# Fitting a nanobody around a phenylalanine loop

A phenylalanine sits in a loop just past a helix of the target, a DUF6970 domain-containing protein from Bacteroidota. With the proline next to it, it offers a nonpolar patch around which the starting nanobody gathers its binding loops (CDRs) and part of its framework.

Target sequence: MLLLILQSQSCNKERPVRVPGCIQDKIEAIQQFPKYNPPATVRRYLYRNNYVYLFSSDCCDQFNYVYDKNCAIICAPSGGISGKGDGRCSNFFTVATEETLIWQDTR

Starting nanobody: QLQLVESGGGLVQAGGSMRLSCAASGSTFSYAMGWHRQAPGKQRELVAAIRGDVPHYDDSVKGRFTISRDNTKNTVYLQMNSLKVEDTAVYYCARQGFDGGPPTVYWGQGTQVTVSS

Computed backbone of the complex, before any changes:
Amino acid sequence: MLLLILQSQSCNKERPVRVPGCIQDKIEAIQQFPKYNPPATVRRYLYRNNYVYLFSSDCCDQFNYVYDKNCAIICAPSGGISGKGDGRCSNFFTVATEETLIWQDTR
Amino acid sequence: QLQLVESGGGLVQAGGSMRLSCAASGSTFSYAMGWHRQAPGKQRELVAAIRGDVPHYDDSVKGRFTISRDNTKNTVYLQMNSLKVEDTAVYYCARQGFDGGPPTVYWGQGTQVTVSS
Repeated sequence: MLLLILQSQSCNKERPVRVPGCIQDKIEAIQQFPKYNPPATVRRYLYRNNYVYLFSSDCCDQFNYVYDKNCAIICAPSGGISGKGDGRCSNFFTVATEETLIWQDTR
Repeated sequence: QLQLVESGGGLVQAGGSMRLSCAASGSTFSYAMGWHRQAPGKQRELVAAIRGDVPHYDDSVKGRFTISRDNTKNTVYLQMNSLKVEDTAVYYCARQGFDGGPPTVYWGQGTQVTVSS
């Protein structure tokens, strides 16, 4: 029992991170359908002085979009046929800092 | 704007079969479609989904239910065979629309399926 509580280590690291409600809503929408392959992730970054949220896509040439705190699309820095995203933020991974895993689909 | 219309529910005896249909108005049916159900006093649960051409089934219905879609009619189907009393529920059509990222789920109004013993 106590070890299982320690194993739900959301206590340890990502717990104090609060996400905007619309980001949480998108995470919940992902969970209404079968898991992605590869499993979905949401990562937060500091980008141009704002926290932004990168959502991984389900397989196969789909864009991985970055959203602002109001869930407006900023760009796709990766994914797509070329893997290079949508061209609107090709330097995202060079400029963005404070990468934090917010959520991962473990189903 | 986008509407999902379920049809095909009703009363059936255990062991029987029933086919549910869900037609989407509007244009593109693209990312994923599926069926959830909610029995009285229970949480809504995924029954079957199809993403691309790959179906997925809850273990409780595997082998008895078949999901399929007809893109020319913008329609998804759930064929339910060997029905059991525990399949009694409101069945909801669900769609993840494609709008440049993880989509919002759109829900139908639901159709009642009642399986009598």

Every structure and outcome here is a computed prediction, untested in the laboratory. Residues are numbered sequentially along each chain, without an antibody numbering scheme. Each trial makes substitutions in the template, meaning the best nanobody so far, and is judged against it.

## Trial 1: G100P/V105W

Problem: What do G100P/V105W, adding a proline and a tryptophan to CDR3, do?

Solution: The pair ranks lower. In the template, G100 grazes target Y65 and I73, while V105 nestles against target A29, Q32 and F33. The variant cannot be placed reliably. Tryptophan may be too bulky, or proline may restrict the loop.

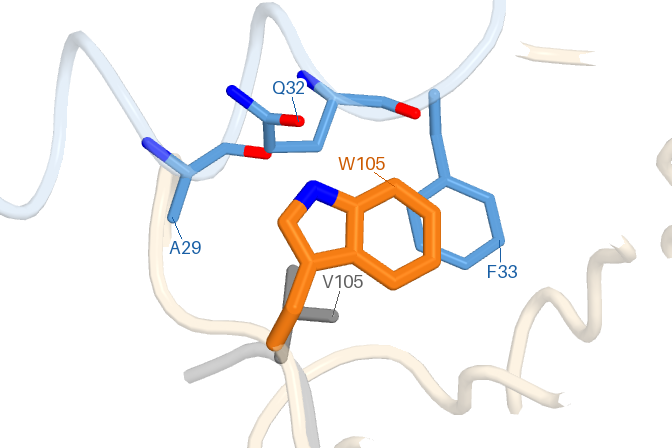
V105W overlaid on the template's pose near target A29, Q32 and F33, with the old side chain gray, the new one orange and target residues blue. Only one of the repeated predictions is pictured each time, with dashes for its possible hydrogen bonds; some don't hold up in repeat predictions, and the text doesn't count them.

## Trial 2: Q96W/G100V

Problem: How does CDR3 fare with the more hydrophobic Q96W/G100V?

Solution: Predicted binding is reduced. The template's Q96 rests on target F33, and although tryptophan could in principle stack on that ring, no dependable pose emerges. Crowding is one possible cause.

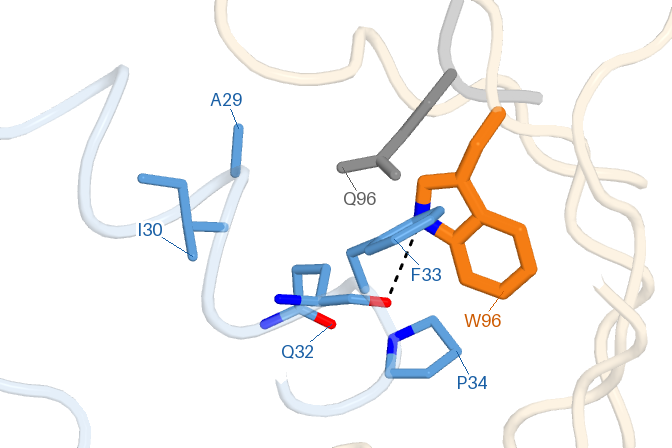
Q96W beside target A29, I30, Q32, F33 and P34.

## Trial 3: Y31T/G34F

Problem: What if Y31T/G34F removes one aromatic ring from CDR1 and adds another?

Solution: This is computed to be unfavorable. Binder Y31 lies against target Q62 and hydrogen-bonds to it, and binder G34 just reaches target F33. The variant's placement is uncertain, perhaps because threonine is too short or phenylalanine lacks room.

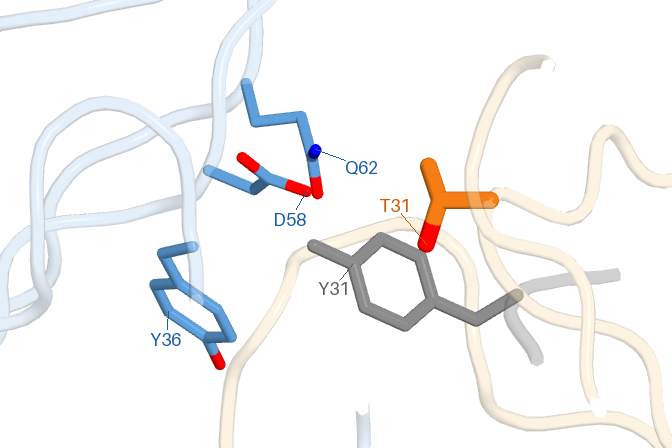
Y31T with target Y36, D58 and Q62.

## Trial 4: H56D/Q96Y

Problem: What comes of H56D/Q96Y, an acid in CDR2 and a tyrosine in CDR3?

Solution: Together they are predicted to impair binding. The original side chains cover target P34 and F33 respectively, and their replacements yield no trustworthy pose. A charge beside nonpolar proline could be costly, as could the added bulk.

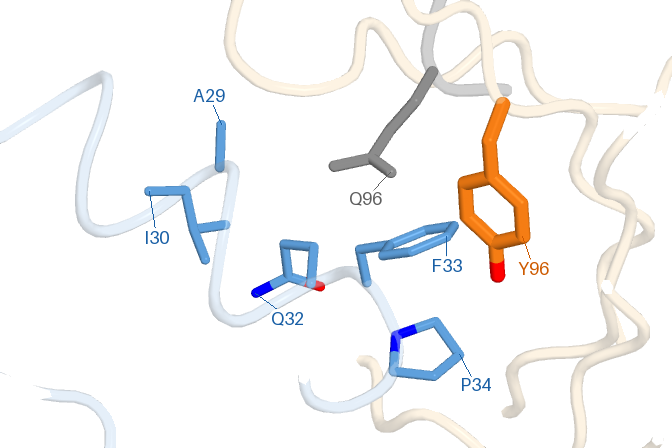
Q96Y near target A29, I30, Q32, F33 and P34.

## Trial 5: Q96L

Problem: Does Q96L, a nonpolar swap of similar size in CDR3, make a difference?

Solution: Predicted binding is essentially unchanged, so the template stays. Leucine leans on target F33 just as glutamine does, without finding another partner.

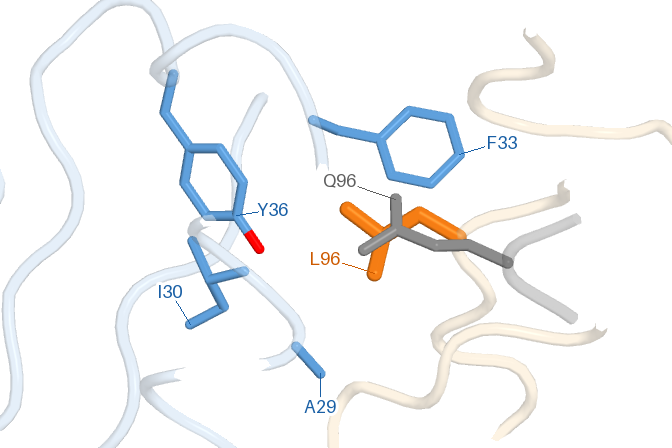
Q96L with target A29, I30, F33 and Y36.

## Trial 6: T104Q

Problem: What is the effect of a longer polar side chain in CDR3, T104Q?

Solution: It ranks about level and is not kept. Binder T104 has no consistent contact, and glutamine only brushes target A29, apparently too little to matter.

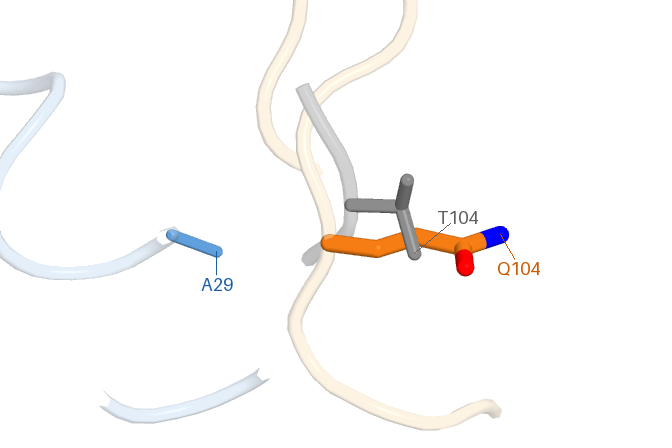
T104Q next to target A29.

## Trial 7: H56F/Q96L

Problem: What happens when H56F/Q96L makes both CDR2 and CDR3 less polar?

Solution: The pair is computed to be roughly neutral. F56 takes over histidine's contact with target P34, L96 meets target A29 and F33, and the backbone of binder G101 gains a hydrogen bond to target Y67. The extra contacts bring no clear advantage, and the starting design remains the template.

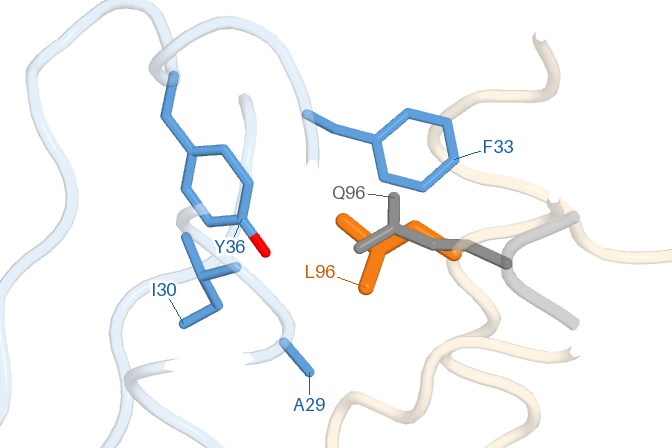
Q96L among target A29, I30, F33 and Y36.

## Trial 8: R51K/F98T

Problem: How do the smaller side chains of R51K/F98T, in CDR2 and CDR3, compare?

Solution: Predicted binding is improved, and this becomes the template. K51 keeps arginine's salt bridge to target D58 and its hydrogen bond to the target K35 backbone. It gives up a backbone hydrogen bond to target P34 and packing against target Y36 and D58. F98 only skims target Q62, and T98 has no lasting contact. These losses do not explain the gain, and neither substitution can be credited alone.

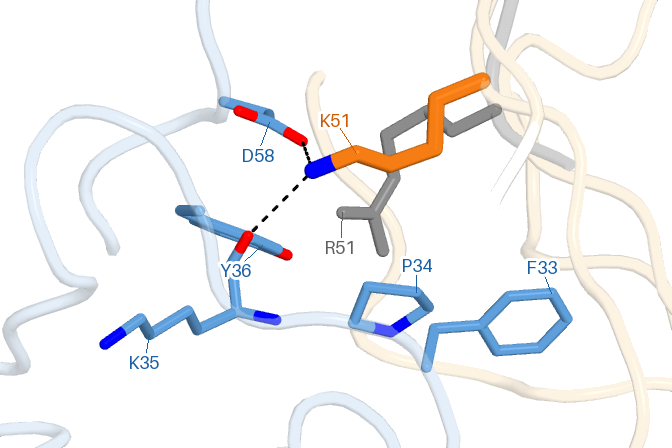
R51K with target F33, P34, K35, Y36 and D58.

## Trial 9: Q96S/V105Y

Problem: What if Q96S/V105Y shrinks one CDR3 side chain and enlarges another?

Solution: The variant ranks far lower. Both original residues press on target F33, and with them replaced the nanobody has no convincing pose. Serine may leave a gap, while tyrosine may overfill valine's place.

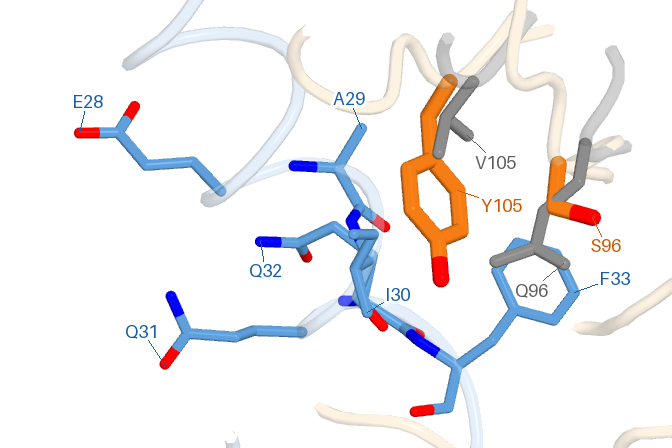
Q96S/V105Y overlaid on the template's pose, with target residues E28 through F33.

## Trial 10: R95W/V105H

Problem: How does CDR3 respond to the two new rings of R95W/V105H?

Solution: They are predicted to impair binding severely. Binder R95 has only glancing contact with target F33, whereas V105 sits against target A29, Q32 and F33. No reliable complex is found. Every ring tried at binder position 105 accompanies a loss, suggesting limited space, though each comes with a second substitution.

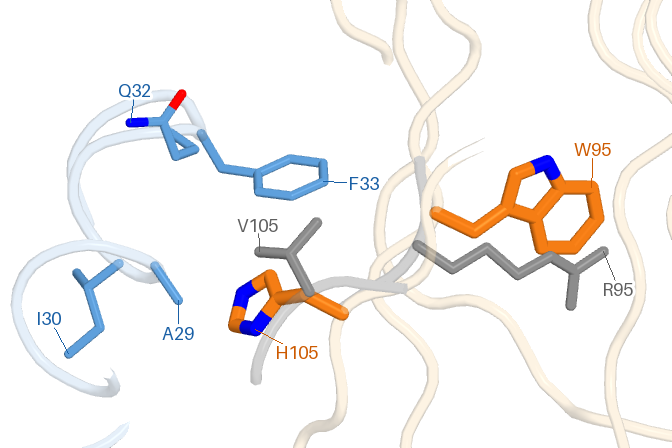
R95W/V105H near target A29, I30, Q32 and F33.

## Trial 11: Q96Y/P102W

Problem: What do aromatics at two other CDR3 positions, Q96Y/P102W, bring?

Solution: The combination is computed to be unfavorable. Y96 extends glutamine's contact with target F33 to P34. Where P102 grazes target I30 and Y36, W102 lies on target C22, D25, K26 and C71, and the pose shifts. Binder P103 now meets target F33, but binder A32, H56 and V105 lose target F33, P34 and A29 respectively. The new packing seems to come at the expense of the central fit.

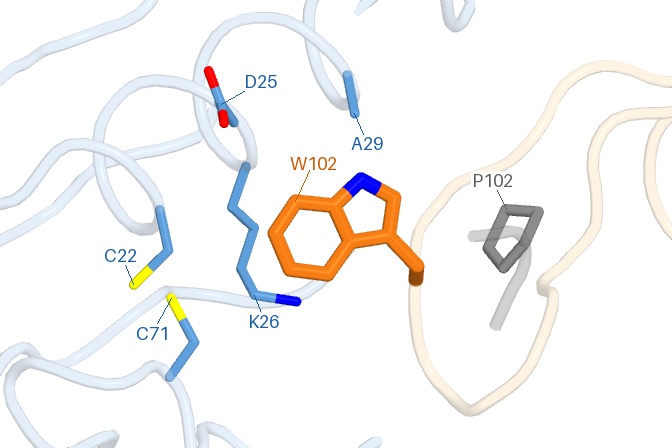
P102W with target C22, D25, K26, A29 and C71, the template overlaid on the variant's pose.

## Trial 12: T104P

Problem: What does stiffening CDR3 with T104P do?

Solution: Predicted binding is sharply reduced. Threonine makes only faint contact with target K26 and A29, yet the proline variant cannot be positioned with confidence. Proline restricts backbone angles and removes an amide hydrogen, so a disturbed loop shape is a plausible cause.

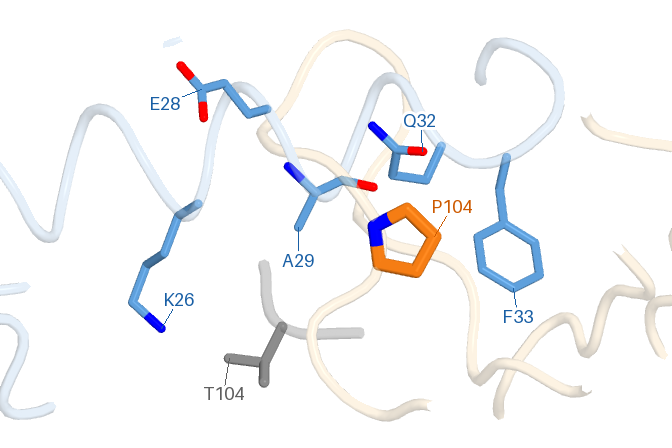
T104P overlaid on the template's pose, near target K26, E28, A29, Q32 and F33.

## Trial 13: G100V

Problem: How does the CDR3 substitution G100V behave alone?

Solution: It ranks about the same and is not carried forward. Glycine skims target Q62 and Y65, while valine settles on target Y65 and I73, and binder K51 picks up target P34. This tolerance points toward Q96W as the trouble in trial 2, although the template differs.

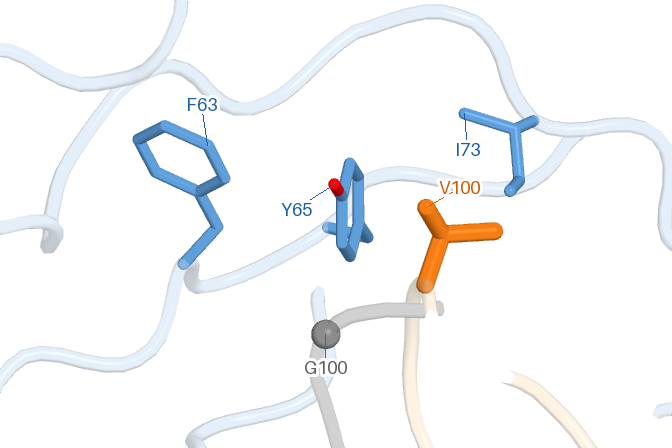
G100V beside target F63, Y65 and I73.

## Trial 14: T104A

Problem: What follows from trimming a CDR3 side chain with T104A?

Solution: The design ranks lower. Of threonine's light contacts with target K26 and A29, alanine retains only the latter. Binder H36 and P102 gain packing on target F33 and K26 respectively, and binder Q96 hydrogen-bonds to the target A29 backbone. However, binder K51 loses its hydrogen bond to target K35. Since glutamine is tolerated earlier, a polar residue here may help position the loop.

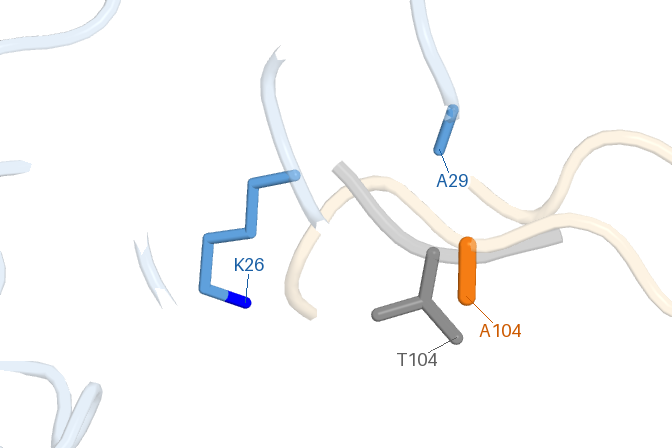
T104A with target K26 and A29.

## Trial 15: P102G

Problem: What does loosening CDR3 with P102G do?

Solution: It is computed to be favorable and joins the template. Proline scarcely reaches target I30 and Y36, whereas the glycine backbone hydrogen-bonds to target Y67. Glycine's freedom probably lets the loop turn toward that tyrosine.

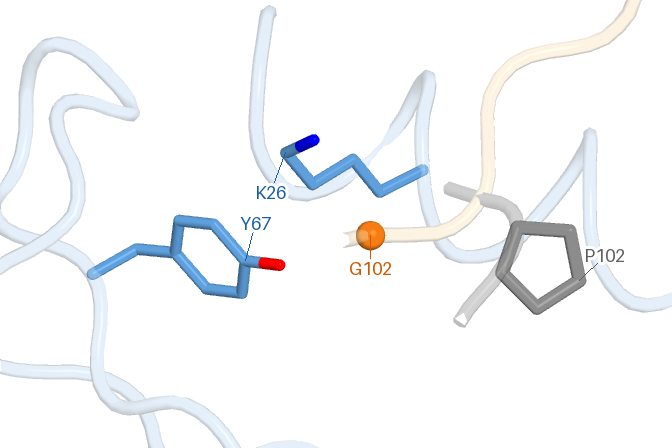
P102G with target K26 and Y67, the earlier binder overlaid on the variant's pose.

## Trial 16: Q96L

Problem: How does Q96L fare in the current CDR3?

Solution: This time it is predicted to improve binding, and it is kept. In this template Q96 only brushes target F33, while leucine packs against both A29 and F33. Binder Y31 and A94 gain packing on target C60 and F33 respectively, and T98 hydrogen-bonds to target Q62, though binder H36 loses its packing on target Q32. Leucine is neutral in trial 5, so its value appears to depend on the substitutions adopted since.

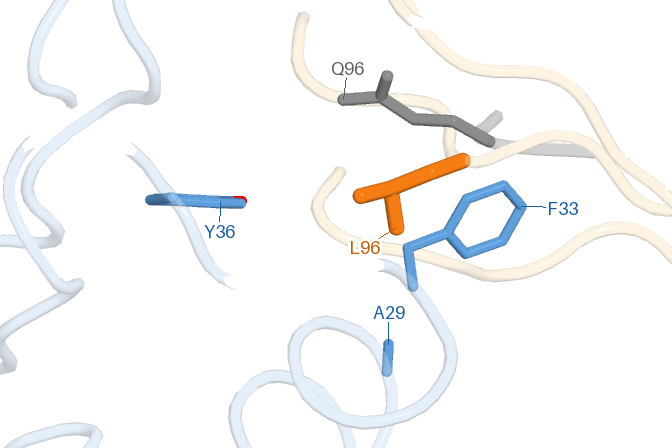
Q96L beside target A29, F33 and Y36.

## What this target wants

The best design carries R51K/Q96L/F98T/P102G. It ranks far higher than the start, and its interface is predicted with confidence.

Final nanobody: QLQLVESGGGLVQAGGSMRLSCAASGSTFSYAMGWHRQAPGKQRELVAAIKGDVPHYDDSVKGRFTISRDNTKNTVYLQMNSLKVEDTAVYYCARLGTDGGGPTVYWGQGTQVTVSS

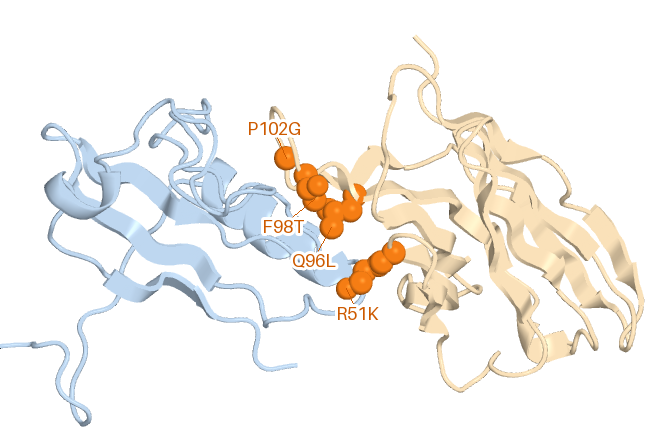
The final complex, with the target pale blue, the binder pale orange and side chains that differ from the start as orange spheres.

The predictions favor compact, nonpolar side chains around target F33, supplied by binder A32, A49, A94, L96 and V105. Binder L46, A49 and H56 cover the neighboring target P34, while binder Y31 rests on target D58 and C60.

Polar contacts surround this core. Binder K51 offers a positive charge to target D58 and a hydrogen bond to the K35 backbone, binder H36 bonds to the target Q32 backbone, and binder T98 to target Q62. In CDR3 the predictions favor an accessible backbone: G101 and G102 hydrogen-bond to target K26, G102 also to target Y67, and P103 packs against target K26, I30 and F55.

They disfavor proline or alanine at binder position 104, despite its slight contact with the target. Aromatic rings at binder positions 96 and 105 also look best avoided, though they appear only in paired substitutions. Around target F33, the modelled preference is for leucine and valine over anything bulkier.